# Reading a minibinder interface, swap by swap

The starting design is a 64-residue minibinder that lays a helix and neighbouring strands against a mostly helical patch on its target. That target is a hydrogenase maturation protease from unclassified archaea, possibly just one domain of it.

Target sequence: MKIISVGNEMREDDSIALELAEQIGAVKAFTNPENFINEGDEVIIVDAVDFNAEPGSVREFNTEEIAEFALSTTHNVSVFVLENFCKIIKIIGIQPKNTGYGKGLSMELKEKKEEIISQVRKLINE

Starting binder: SISLELFVKFIDENGKEYEFDLEESSSDESVTRKDLLKELISEVSELLKEHPDVVKIKIKMEKN

A model of the two together, with the target as the first chain:
Amino acid sequence: MKIISVGNEMREDDSIALELAEQIGAVKAFTNPENFINEGDEVIIVDAVDFNAEPGSVREFNTEEIAEFALSTTHNVSVFVLENFCKIIKIIGIQPKNTGYGKGLSMELKEKKEEIISQVRKLINE
Amino acid sequence: SISLELFVKFIDENGKEYEFDLEESSSDESVTRKDLLKELISEVSELLKEHPDVVKIKIKMEKN
Repeated sequence: MKIISVGNEMREDDSIALELAEQIGAVKAFTNPENFINEGDEVIIVDAVDFNAEPGSVREFNTEEIAEFALSTTHNVSVFVLENFCKIIKIIGIQPKNTGYGKGLSMELKEKKEEIISQVRKLINE
Repeated sequence: SISLELFVKFIDENGKEYEFDLEESSSDESVTRKDLLKELISEVSELLKEHPDVVKIKIKMEKN
């Protein structure tokens, strides 16, 4: 089983999964998860997902559920293509505050970072 | 030879549907399905740029 962090360092909170990668045991895939995934791999994807919650909220999605949120971030279509190539066990989404151009997390996510890590770890192990 | 085919559907914010049938193949023994996958991801990404009002994407893949 592989844990894959997806995100863009130049899009503020869109980098949250990358910022957590070492603490959750994930590979930093940036915007190209396909580079780190082989056919038939079992994977967990960690990503910023806008699901209309409070910033820093963490939720698990199956691949069917995430189809409705694919275009809320800059990650493009890779995940939708990959679900047909490997086994996506779950997607762990973290609600962003800001995804404008620029480096660095919002204050909201910085303040909640340790809590987010704890919640993500819990969902990885379930 | 190997091939991958994607059946792609885009649905815009008005409910209009756009369908695409994309295929990559190779007879080169050094080319893997992962190589074809990367090409297909690039192709879908380019199509999406031409349809900025898309709110849903559905994809099915056929492997040969």

The binder's L6, L37, I41, V44, I57 and I59 cover a largely nonpolar surface that includes the target's L71, V77, F80, V81 and F85. Nearby, the binder's R33, K34, K38 and K63 meet a polar stretch running from the target's N35 to E39.

Every structure and binding effect described here is a computed prediction, not a measurement. Each candidate makes one swap in the baseline, the best design up to that point.

## 1. Position 34

Problem: What does K34->D do in the binder's first helix?

Solution: Predicted binding is about the same, so lysine stays. Lysine hydrogen-bonds to target N38 and the backbone of N35 and I37. Aspartate keeps the N38 bond, reaches the backbone of target E39 and touches F85. Neighbouring contacts shift too, with binder K38 losing its bond to target N35. A positive charge seems unnecessary here.

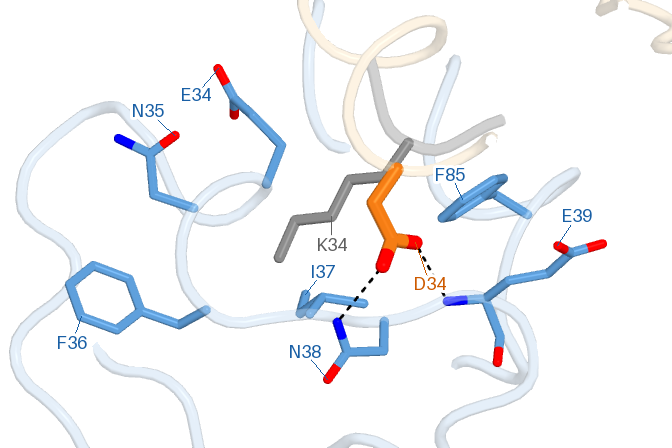
K34->D near target N35, I37, N38, E39 and F85, with the old side chain gray, the new one orange and target residues blue. The close-ups each come from a single predicted structure, whose polar contacts are dashed; the text counts only contacts that most of the models share.

## 2. Position 63

Problem: How does K63->R fare in the binder's tail?

Solution: The swap is predicted to be harmless but brings no gain, and lysine remains. Both positive side chains form a salt bridge with target E39. Arginine adds a hydrogen bond to the backbone of target N84, to no evident benefit.

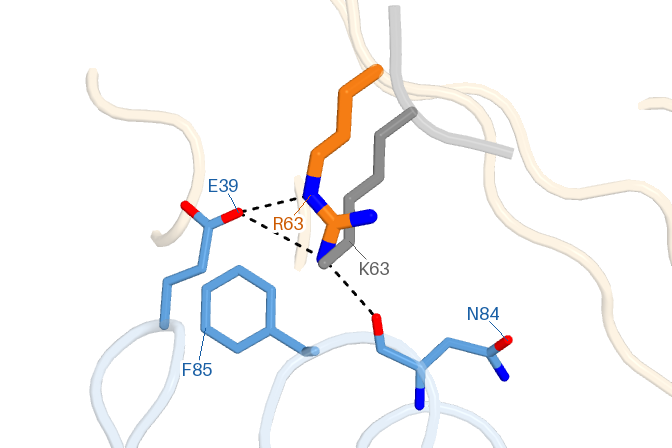
K63->R beside target E39, N84 and F85.

## 3. Position 6

Problem: What follows from L6->I on the binder's first strand?

Solution: The predicted effect is negative, so leucine stays. Leucine rests against target V81, whereas isoleucine finds no lasting contact, and binder K63 loses its salt bridge to target E39. Isoleucine branches closer to the backbone, which may put its bulk in the wrong place.

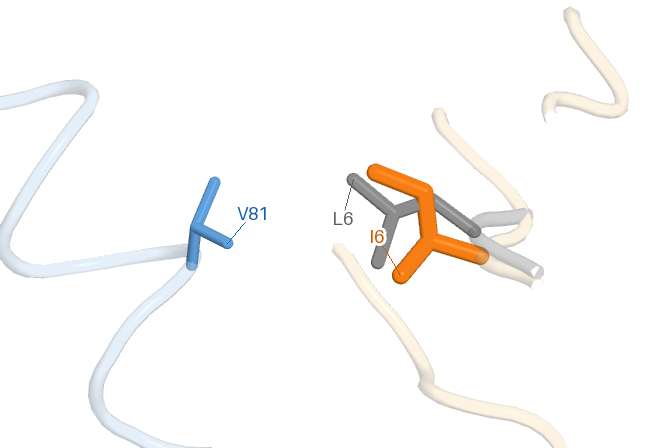
L6->I next to target V81.

## 4. Position 59

Problem: What happens with I59->Q on the binder's third strand?

Solution: Predicted binding is weaker, and the swap is dropped. Isoleucine covers target F80 and V81 while its backbone bonds to N84. Glutamine still touches F80 and hydrogen-bonds to E83, N84 and the F80 backbone, but leaves V81. The polar bonds apparently cannot repay the lost nonpolar packing.

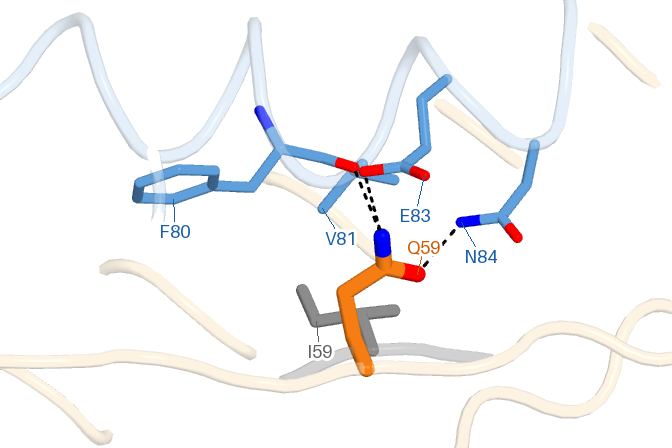
Target F80, V81, E83 and N84 around I59->Q.

## 5. Position 56

Problem: Does K56->R, on the same strand, change anything?

Solution: The predicted effect is neutral, leaving the baseline as it is. Lysine only grazes target E68 and L71. Arginine forms a salt bridge with E68 and bonds to the backbone of A67, but water may compete for such contacts at the interface's edge.

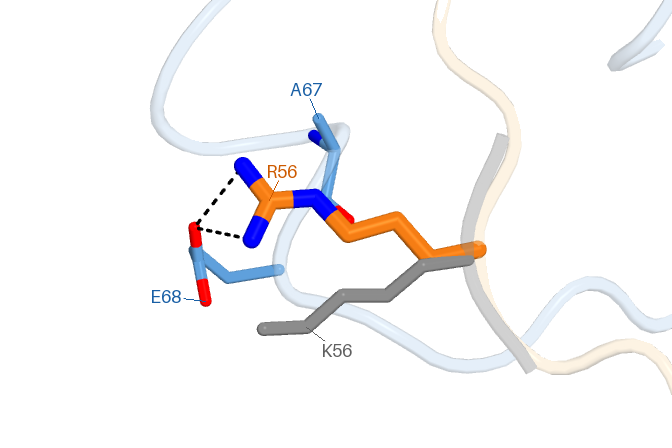
K56->R with target A67 and E68.

## 6. Position 41

Problem: What comes of I41->Q in the binder's first helix?

Solution: This is expected to hurt badly, so isoleucine stays. It nestles among target E34, S78 and V81, while the glutamine candidate cannot be placed on the target with confidence. A polar amide may be costly to bury here, though there is no reliable structure to check.

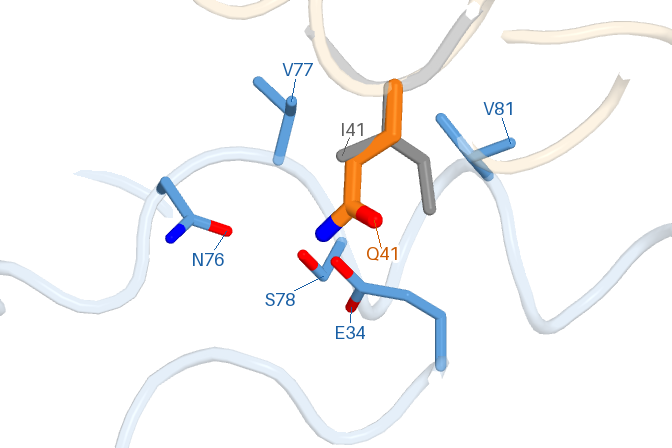
I41->Q laid onto the earlier design's pose, near target E34, V77, S78 and V81.

## 7. Position 61

Problem: What is the effect of M61->N, just past the binder's third strand?

Solution: Predicted binding is stronger, and this candidate becomes the baseline. Methionine simply leans on target N84. Asparagine touches both N84 and F85, and its backbone hydrogen-bonds to N84. Binder L4 and L6 also gain contact with target F85, although binder K63 loses target E39 and binder K34 loses the target's N35 backbone. The shorter side chain may let the binder settle closer around F85.

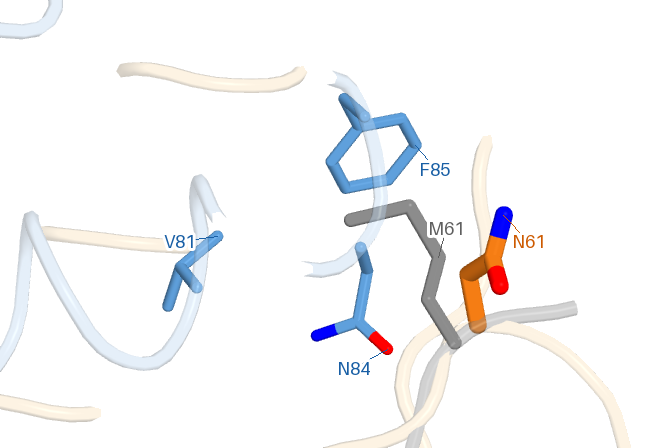
M61->N alongside target V81, N84 and F85.

## 8. Position 41

Problem: How does the new baseline respond to I41->L?

Solution: The predicted effect is strongly negative, and isoleucine is retained. No dependable binding arrangement emerges to replace its contacts with target E34, S78 and V81. Leucine is just as large and nonpolar, which suggests that shape matters as well.

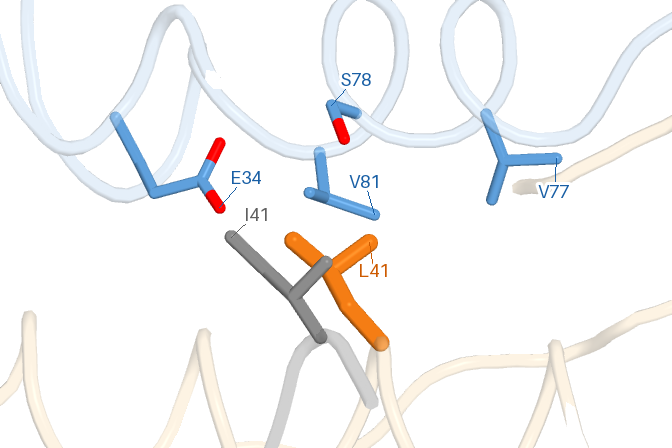
I41->L among target E34, V77, S78 and V81.

## 9. Position 41

Problem: And what about I41->M?

Solution: It is predicted to be very harmful and is set aside. Methionine is flexible and nonpolar, yet this candidate's placement is also uncertain. Glutamine, leucine and methionine all lack isoleucine's branch next to the backbone, so that branch may be what fits against target E34, S78 and V81.

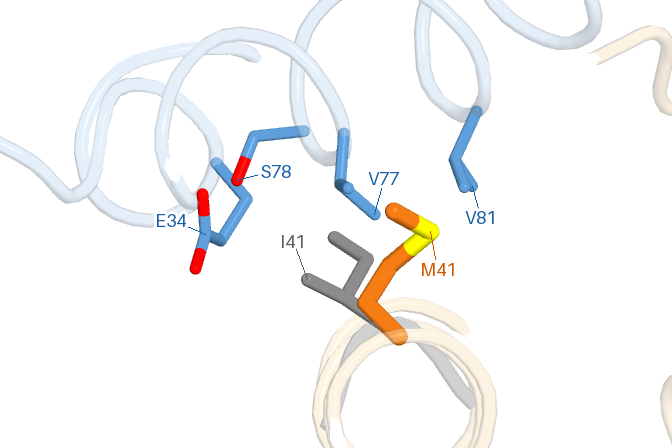
I41->M overlaid on the earlier design's pose, with target E34, V77, S78 and V81.

## 10. Position 34

Problem: Where does K34->V lead in the binder's first helix?

Solution: Predicted binding is far weaker, so lysine stays. In this baseline it hydrogen-bonds to target N38, and the valine candidate yields no trustworthy complex. Aspartate kept that bond earlier, which valine's side chain cannot do. The position probably needs polarity, though valine's poor fit to helices could contribute.

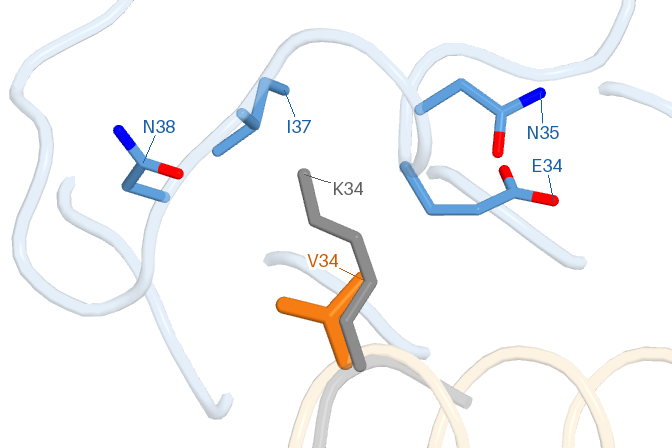
K34->V near target E34, N35, I37 and N38.

## 11. Position 59

Problem: What does I59->V do on the binder's third strand?

Solution: Predicted binding hardly changes, and isoleucine remains. Valine preserves the packing against target F80 and V81 and the backbone bond to N84. Binder K34 regains the target's N35 backbone, while binder K56 loses a salt bridge this baseline makes with target E68. Set beside glutamine, valine suggests that nonpolar character matters more here than exact size.

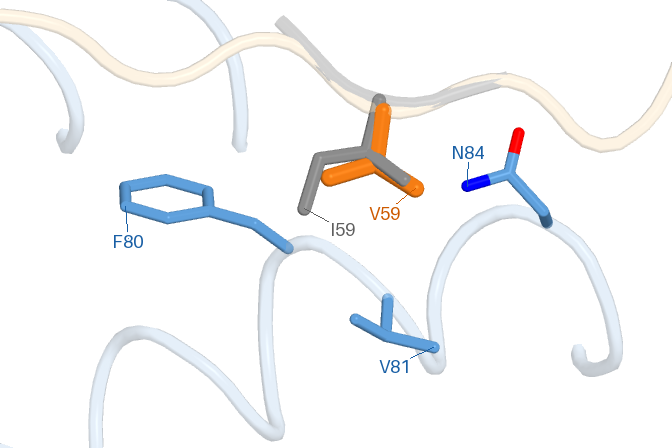
I59->V facing target F80, V81 and N84.

## 12. Position 4

Problem: How does L4->N play out on the binder's first strand?

Solution: The swap is expected to hurt severely and is not kept. Asparagine touches target F85, as leucine does, but an amide is probably a poorer partner for that greasy ring. Binder N61 also loses contact with F85, and binder R33 loses its salt bridge to target E39.

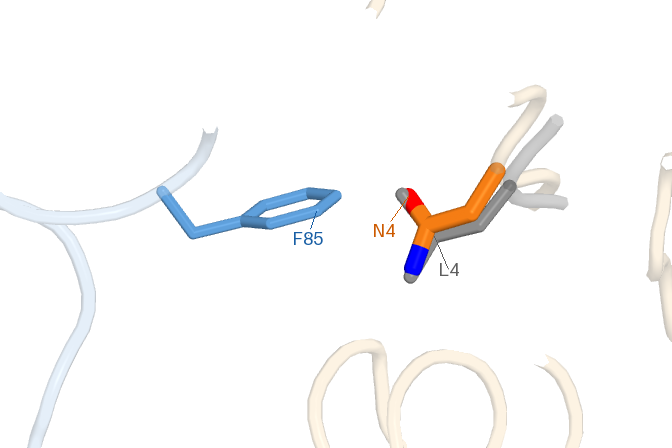
L4->N beside target F85.

## 13. Position 4

Problem: What about L4->K at the same spot?

Solution: The predicted effect is negative, so leucine stays. Lysine keeps the contact with target F85 and adds a salt bridge to E39. Its hydrocarbon stem may partly stand in for leucine, but the new charge pair does not appear to make up the difference.

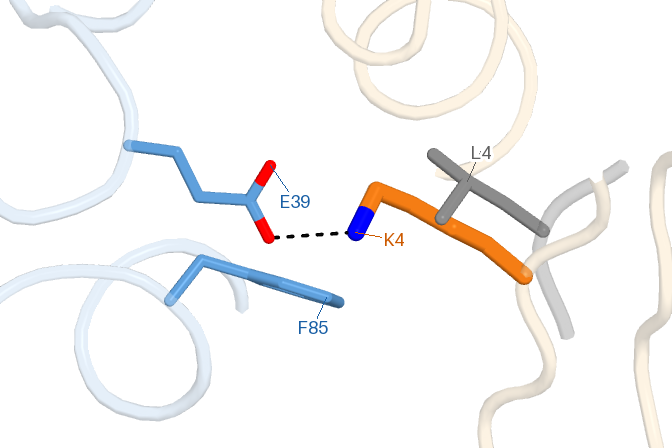
L4->K with target E39 and F85.

## 14. Position 4

Problem: What results from L4->A?

Solution: Predicted binding is much weaker, and the baseline stands. Alanine has no persistent contact with the target, probably because it is too short to reach F85. Being nonpolar seems insufficient without some bulk.

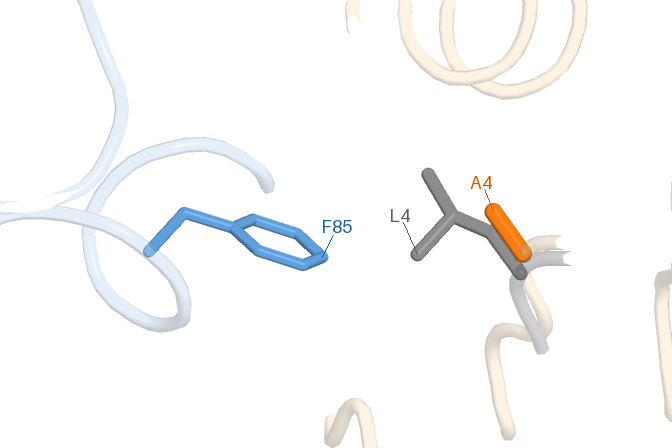
L4->A near target F85.

## 15. Position 4

Problem: How does L4->I compare?

Solution: This swap is predicted to be helpful and enters the baseline. Isoleucine lies against target F85 just as leucine does, and binder R33 gains packing against target E39. The contacts alone do not clearly explain the gain. Isoleucine keeps the nonpolar bulk, and its preference for strands may steady this part of the binder.

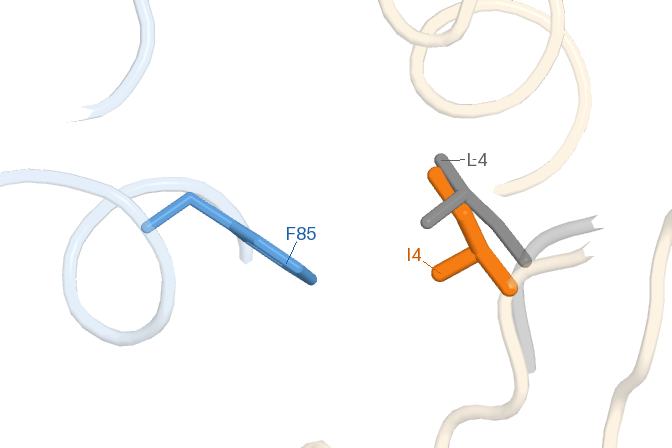
L4->I next to target F85.

## 16. Position 33

Problem: What does R33->H do in the binder's first helix?

Solution: The predicted effect is sharply negative, so arginine stays. It lies along target E39 and forms a salt bridge with it. Histidine, shorter and usually uncharged, holds no steady contact. Binder K63 picks up a salt bridge to E39, but that apparently cannot replace arginine's.

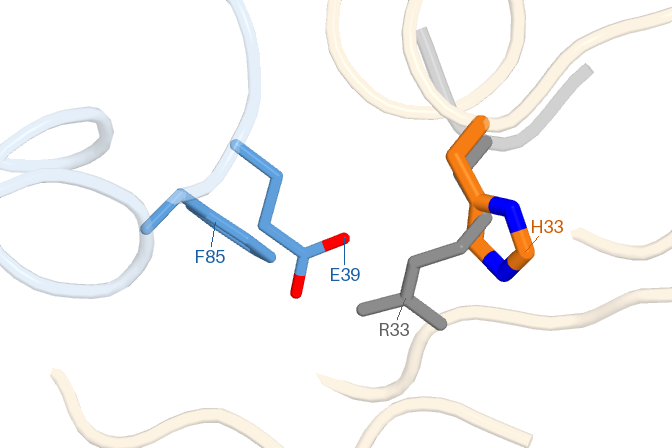
R33->H with target E39 and F85.

## What this target wants

The best design overall is candidate 15, carrying L4->I/M61->N. Its predicted binding is far stronger than the starting design's, and its interface is modelled with confidence.

Final binder: SISIELFVKFIDENGKEYEFDLEESSSDESVTRKDLLKELISEVSELLKEHPDVVKIKIKNEKN

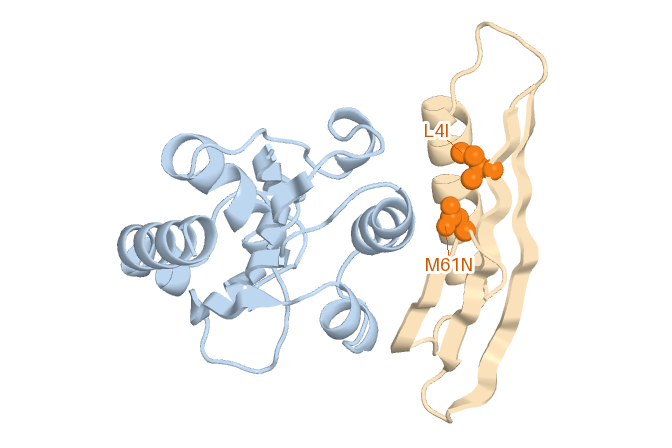
The final complex, with the target pale blue, the binder pale orange and the side chains that differ from the start as orange spheres.

The predictions favor well-shaped nonpolar side chains over the target's F80, V81 and F85. On the binder, that means isoleucine at 41, isoleucine at 4, leucine at 6, and isoleucine or valine at 59. Asparagine is preferred to methionine at 61, beside target N84 and F85. Binder L37, V44 and I57 complete the nonpolar face, though they are untested.

Along the polar edge, the predictions favor arginine at binder position 33 for target E39, and a hydrogen-bonding side chain such as lysine or aspartate at 34 for target N38. Arginine at 56 or 63 adds contacts without a predicted gain.

They argue against polar residues at 4, 41 and 59, alanine at 4, histidine at 33 and valine at 34. Even look-alike swaps call for care, since leucine at 41 and isoleucine at 6 are both expected to weaken binding.